# Binder design against the Wenzhouxiangella DUF4390 domain-containing protein

Target sequence: MSACTADPDLHGHLRLIDPEPHWRGEVLGIRAGIDFEPGPRVIEALDHGVTIPIRFQSRIGPPLRRLPITDDPRSHRFEIRYLPLIRHYELTDLRSGEQTSYPRLAMVRDALAQPRWMETRHRDRHSGGSGWRLQARVEIDRKRLPSPMRLPVWFDRNWGLGDDWHTWKPEEYGGQ

Starting minibinder: METFTIQQLAYLLLVLQRGLDALDERARRNGGISSPEDRRVQRQMERQYREYLRRYEEALRAQ

Predicted structure:
């Protein structure tokens, strides 16, 4: 266990809740909730009109992982923004386009925590090699922050939220 | 080009200053020495600070 995962949250956390591979017909996905607790700097940014981008990432590839596996740019993404005129927090699911507004940030967090099926970009019974592993995680997508923030946030643990890659062997997700 | 309100510009300047402060602290912990990569990042943030300060001052004059 790394020291970062053991810290009691001065900086917040972001992780998948009980992620499980699950097929819907010929499409592989991960059923999971998202446990998001923003730290004070993320809350500050949100309240100042910065959209907070969250990205569910998945990949599948050989067990040694010597070659990089490129995430699909259309990965399952969420955005949280503050609407100052009505004092609401809006959660947008960028895959479906669904937007829902909540009067409190805690309600956005509750909505993210509800289990949902998130399609992986590797929707194949794949012709890939034997022993390929499925991986998934969630993180703040720092590359989608406003350009003046993209360098400063690398020095701020509030913005490095995300979990370690969850990994499944073929027998666990129904692959080869 | 991204567009921002005066309040957002002020906040982005604060974020840039925090990043510059973090690099200063890293150098202090390393005996006053900055790596070549940290120096490149510092120069980038300084350029952004000057540009966004200019935008902020211009927005103030326009109100």
């Amino acid at each position: 266990m790394s020291a970062c995962t053991a810290d009691p949250d001065l900086h917040g956390h972001l992780r998948l809740i009980d992620p499980e591979p699950h097929w819907r017909g010929e499409v592989l996905g991960i059923r999971a909730g998202i446990d998001f607790e923003p730290g004070p700097r993320v809350i500050e940014a949100l309240d100042h009109g910065v959209t907070i981008p969250i990205r569910f990432q998945s990949r599948i590839g050989p067990p040694l992982r010597r070659l990089p596996i490129t995430d699909d740019p259309r990965s399952h993404r969420f955005e949280i923004r503050y609407l100052p005129l009505i004092r609401h927090y809006e959660l947008t699911d960028l895959r479906s386009g669904e937007q829902t507004s909540y009067p409190r940030l805690a309600m956005v967090r509750d909505a993210l925590a509800q289990p949902r099926w998130m399609e992986t970009r590797h929707r194949d019974r794949h012709s890939g090699g034997s022993g390929w592993r499925l991986q998934a995680r969630v993180e703040i997508d720092r590359k989608r922050l406003p350009s003046p923030m993209r360098l400063p946030v690398w020095f701020d643990r509030n913005w490095g939220l995300g979990d370690d890659w969850h990994t499944w062997k073929p027998e666990e997700y129904g692959g080869q | 080009m991204e567009t921002f309100t005066i309040q957002q510009l002020a906040y982005l300047l604060l974020v840039l200053q925090r990043g510059l402060d973090a690099l200063d602290e890293r150098a202090r912990r390393n005996g006053g020495i900055s790596s070549p990569e940290d120096r490149r990042v510092q120069r980038q943030m300084e350029r952004q600070y000057r540009e966004y300060l200019r935008r902020y001052e211009e927005a103030l004059r326009a109100q």

All structures and binding effects described here are computed predictions, and none has been measured.

## The face around target P148

Round 1 applies L12F/V41S/Q44E to the starting design. In the binder, L12 on helix 1 touches target P148 and M149. On helix 2, V41 meets target L151 and F155, and Q44 meets L151. Predicted affinity rises, and this variant becomes the baseline. F12 additionally reaches target P146, while binder S41 only grazes L151 and binder E44 stays against it. The broader ring plausibly covers the nonpolar surface better, though its share of the gain is not isolated.

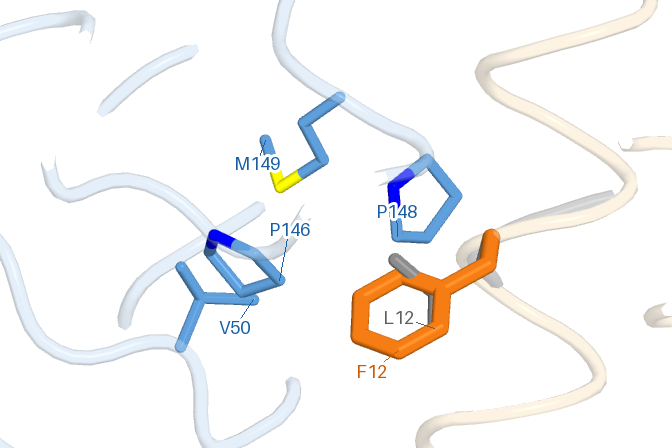
L12F beside target P146, P148 and M149, with the old side chain gray, the new one orange and target residues blue. Dashes in these pictures mark polar contacts in a single prediction; some don't hold up in repeat predictions, and the text doesn't count them.

Round 2, F12L/M45Q, restores the leucine and replaces a helix 2 methionine lying against target L151 and P152. The modelled interface deteriorates. L12 falls short of P146, and binder A22 and L23 leave target F155. Q45 keeps the methionine's partners, but its polar amide may suit them less.

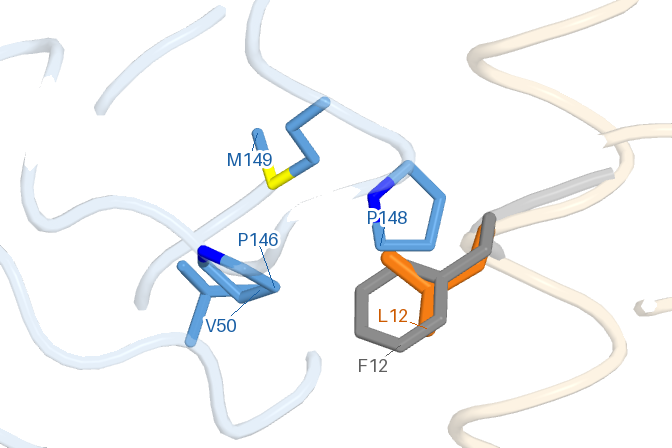
F12L near target P146, P148 and M149.

In round 3, F12Q/V15M changes the same ring and a helix 1 valine touching target M149 and P152. The pair is predicted to destabilize the complex. Q12 retains only P148, M15 retains only M149, and binder Y11 loses M149. Poorer nonpolar coverage is the likely cost.

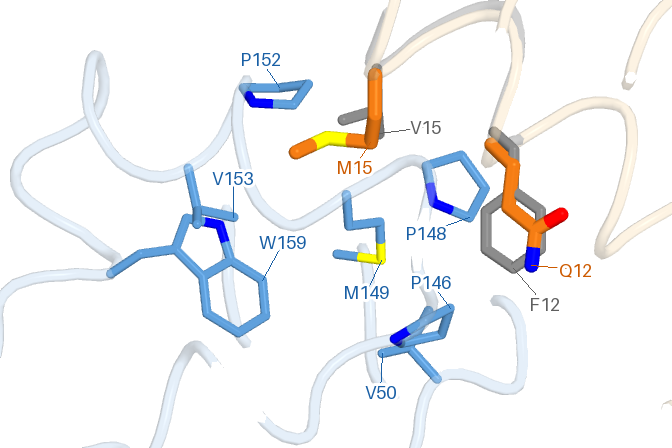
F12Q/V15M among target P146, P148, M149 and P152.

Round 4 tests Q42R/Y52I on helix 2, where Q42 has no lasting target partner and Y52 rests on target P148. The modelled interface improves, so both replacements join the baseline. I52 keeps the proline contact, and R42 remains unengaged. Binder E2 regains hydrogen bonds to target S147 that were lost in round 1. A smaller nonpolar residue at 52 may leave it more room, although R42 could also contribute.

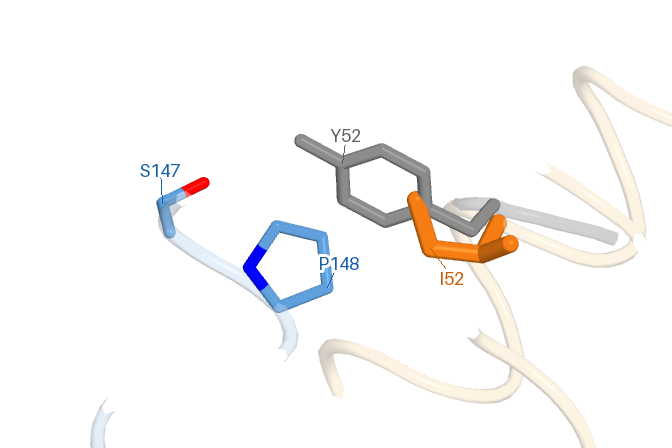
Y52I next to target S147 and P148.

## The binder's N-terminal loop and its neighbors

Round 5 brings E2L/Q7R. Binder E2 hydrogen-bonds to the side chain and backbone of target S147, touches P146 and forms a salt bridge with R150. Binder Q7, on helix 1, lies against target H48. Predicted affinity falls. R7 adds a hydrogen bond to the target's D47 backbone, but L2 finds no stable partner, probably because leucine cannot make glutamate's polar interactions.

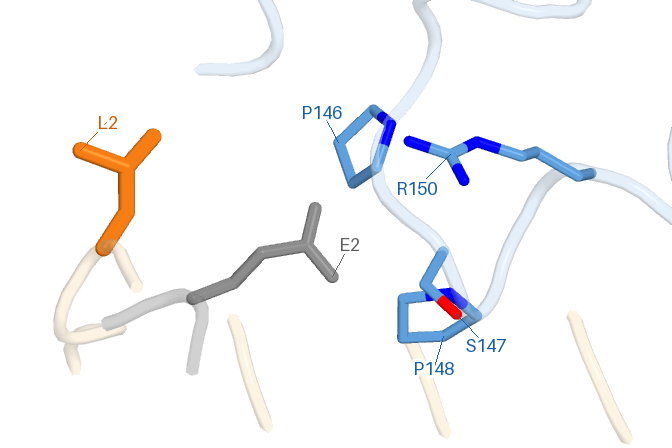
E2L beside target P146, S147 and R150.

Round 6, E2Y/I52R, replaces that glutamate along with the isoleucine on target P148. The modelled interface deteriorates sharply. R52 keeps P148 and hydrogen-bonds to target S147, yet Y2 is disengaged and binder F4 loses target P146 and P148. The new bond apparently cannot offset a loosened loop.

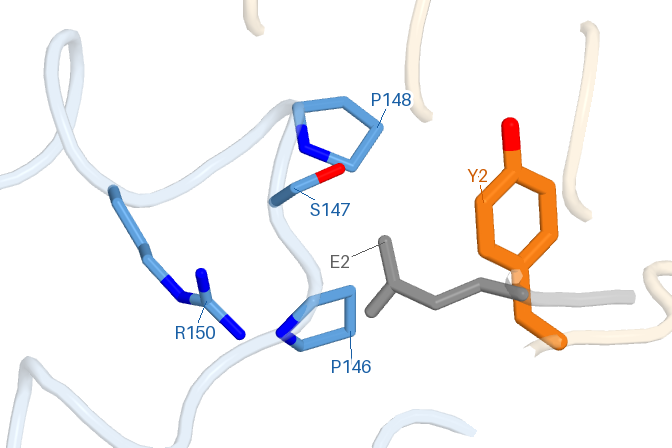
E2Y near target P146, S147, P148 and R150.

Round 7 combines E2M/R18E/A22E. On helix 1, R18 forms a salt bridge with target E44 while lying against the like-charged target R41, and A22 touches target F155. Predicted affinity falls steeply. E18 now pairs with R41 and E22 stays on F155, but M2 makes no lasting contact. Giving up the baseline's polar links likely outweighs relieving the repulsion.

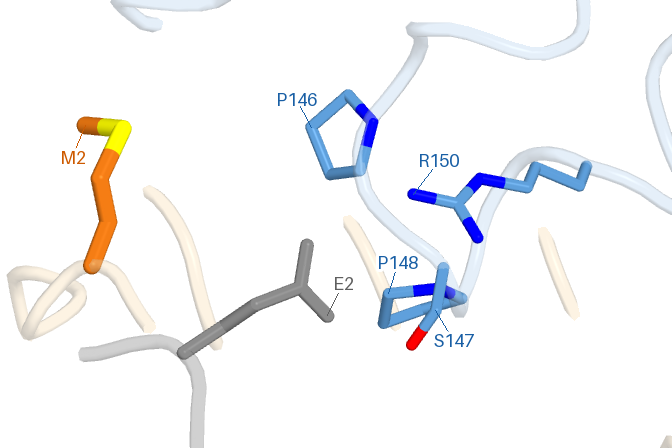
E2M alongside target P146, S147 and R150.

## The helical contacts from target R41 to F155

Round 8 introduces Y11D/Q48M. Binder Y11, on helix 1, hydrogen-bonds to target E44 and nestles among A45, H48, V50 and M149. Binder Q48, on helix 2, bonds to the target's S147 backbone. The change is predicted to destabilize the complex severely, and no reliable binding arrangement emerges. Aspartate would presumably leave the ring's space empty and repel target E44, while methionine lacks the amide for Q48's bond.

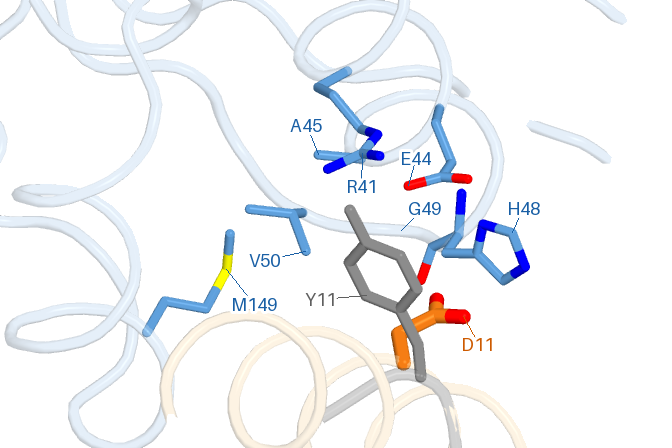
Y11D laid onto the baseline's pose, among target E44, A45, H48, V50 and M149.

Round 9, L23A/E44D, shortens binder L23, which touches target F155 from helix 1, and binder E44, which touches target L151. The modelled interface deteriorates. A23 loses its contact, neighboring A22 also leaves F155, and D44 only skims L151. Both new side chains seem too short for this nonpolar patch.

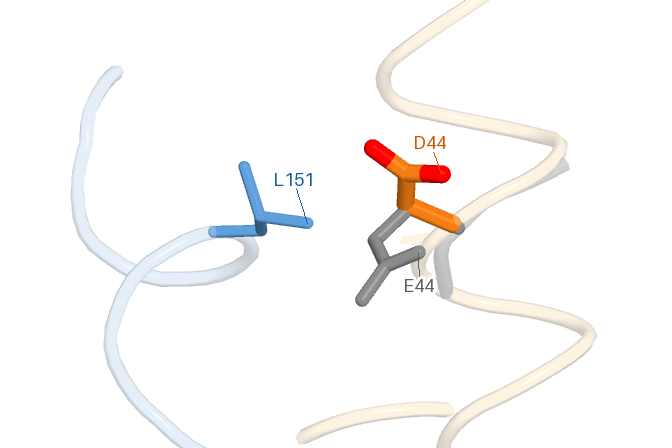
Binder E44D beside target L151.

In round 10, R18Q/A22I/E44G alters the binder's partners for target R41 and E44, F155, and L151, respectively. A large fall in predicted affinity follows. I22 keeps F155 and adds target D156, but Q18 loses the salt bridge, G44 hardly reaches L151, and binder Y11 loses its hydrogen bond to target E44. These losses probably exceed any benefit of added bulk at 22.

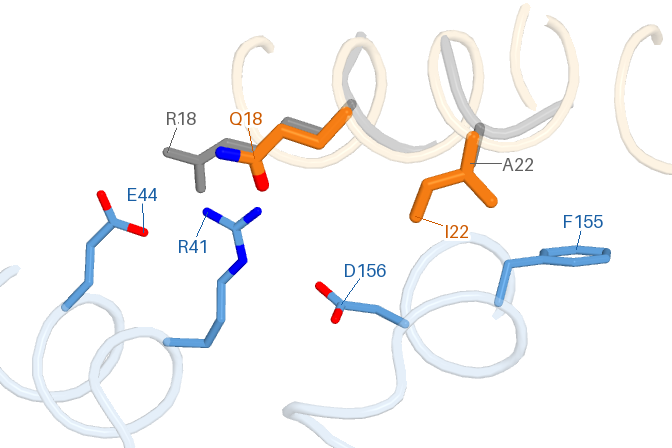
R18Q/A22I with target R41, E44, F155 and D156.

## The target's H48 edge and proline-rich stretch

Round 11 tries F4Y/Q7K/F12I. The binder's F4 touches target P146 and P148, Q7 touches H48, and F12 spans P146, P148 and M149. The modelled interface deteriorates markedly. Y4 keeps both prolines and K7 adds a bond to the target's D47 backbone, but I12 holds only P148, and binder Q48 loses its backbone bond to S147. Reduced coverage at 12 is a plausible cause, consistent with rounds 2 and 3.

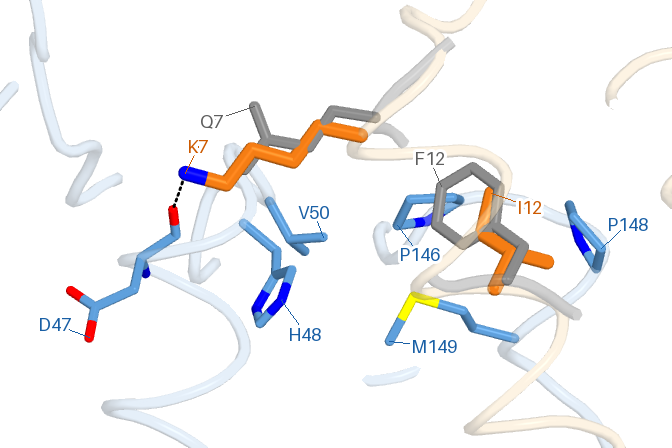
F12I/Q7K near target D47, H48, P146, P148 and M149.

Round 12, Q8K/R26Q, changes opposite ends of helix 1: Q8 hydrogen-bonds to the target's G49 backbone, and R26 leans on target F155. Predicted affinity drops substantially. K8 preserves the bond, whereas Q26 scarcely reaches F155, and binder E2 detaches from target S147. Arginine's length may matter at 26, but the local contacts do not explain the shift at E2.

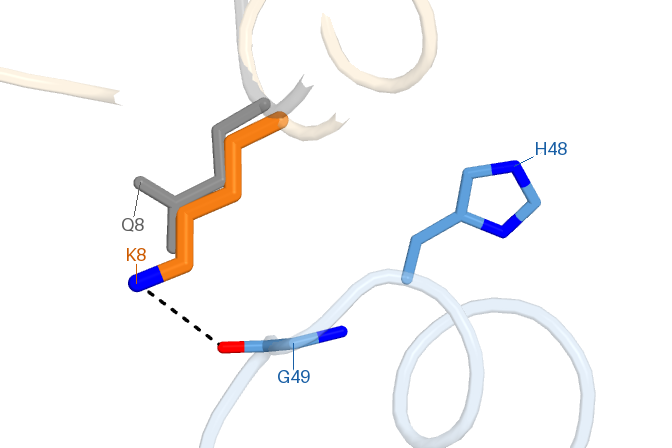
Q8K beside target H48 and G49.

Round 13 makes R18Y/G19V/R26E on helix 1, replacing the salt-bridge partner of target E44, a glycine that just brushes target P152, and the arginine on F155. This is predicted to destabilize the complex greatly. Y18 hydrogen-bonds to target R41 and V19 meets P152 and F155, but E26 disengages. Binder Y11 loses V50 and its bond to target E44, and V15 loses M149, suggesting that the added bulk displaces the helix.

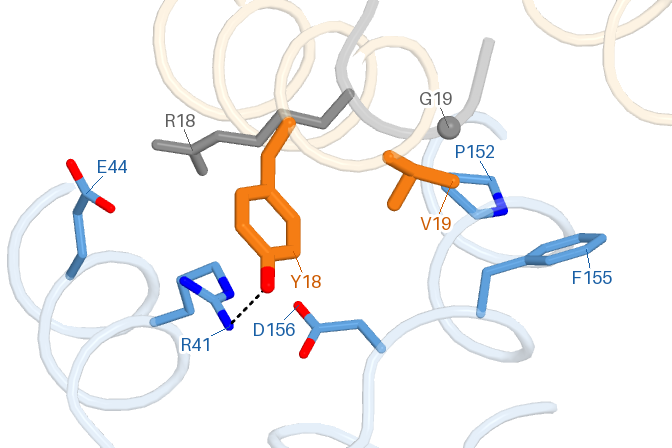
R18Y/G19V with target R41, E44, P152 and F155.

Round 14, F12W/R18V, changes the ring over target P146, P148 and M149 and the arginine paired with target E44. Predicted affinity falls sharply, and the binder's placement becomes too uncertain to assign contacts. Tryptophan may be too large here, and valine cannot form the salt bridge, so either could be responsible.

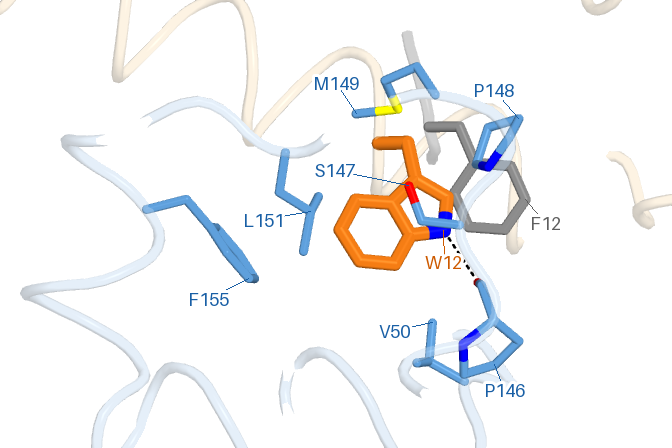
F12W near target P146, P148 and M149.

Round 15 tests E2P/R26Y/I52V, at binder positions facing target S147 and R150, F155, and P148, respectively. The modelled interface deteriorates severely, with no trustworthy docked structure. Proline cannot supply glutamate's charge or side-chain hydrogen bonds, which fits the other replacements at 2, but the individual effects are unresolved.

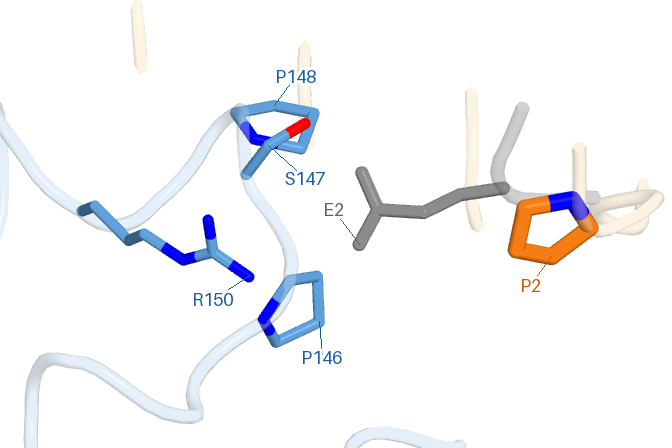
E2P superimposed on the baseline's pose, beside target P146, S147 and R150.

Round 16, M45Y/I52V, changes the helix 2 residues that meet target L151 and P152, and P148, respectively. Predicted affinity falls a long way. Both new side chains retain those partners, yet binder V15 loses target M149, and A22 and L23 lose F155. The rigid tyrosine may push helix 1 away, though V52 could share the blame.

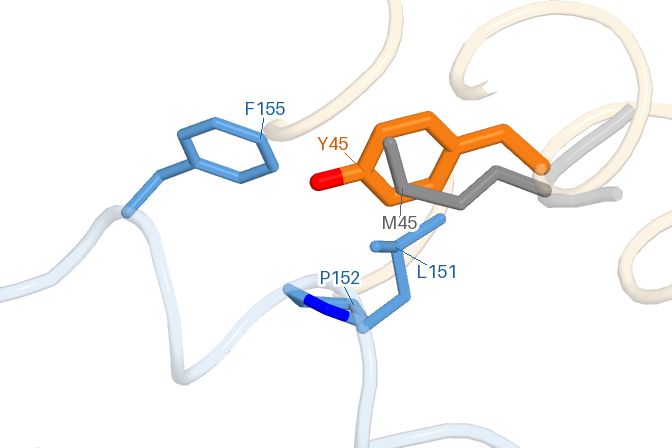
M45Y against target L151, P152 and F155.

## What the target favors

The best design is the round 4 baseline, carrying L12F/V41S/Q42R/Q44E/Y52I. Its modelled interface is confident and improves on the start.

Final sequence: METFTIQQLAYFLLVLQRGLDALDERARRNGGISSPEDRRSRREMERQYREILRRYEEALRAQ

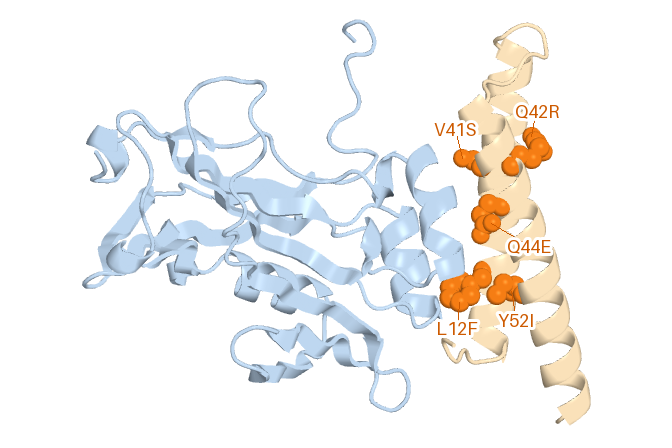
The whole final complex, with the target pale blue, the binder pale orange and side chains that differ from the start as orange spheres.

The predictions favor close nonpolar coverage of target P146, P148, M149, L151, P152 and F155. In the binder, this means phenylalanine at 12, supported by F4, V15, L16, flexible M45 and I52. Side chains as long as those of L23, R26 and E44 appear useful for reaching target F155 and L151.

Around that surface, the models favor an acidic binder residue at 2 for target S147 and R150, and tyrosine at 11 between target E44 and V50. They also favor arginine at 18 for target E44, despite the nearby R41. Binder glutamines at 8 and 48 provide hydrogen bonds to the target's G49 and S147 backbones.

The predictions argue against uncharged residues at binder position 2, aspartate at 11, smaller or larger residues at 12, removing either arginine at 18 or 26, and extra bulk at 19 or 45. Every round combines replacements, so these preferences remain inferences, firmest at 2, 12 and 18, where several substitutes point the same way. A new hydrogen bond is not enough to raise predicted affinity when established contacts are lost with it.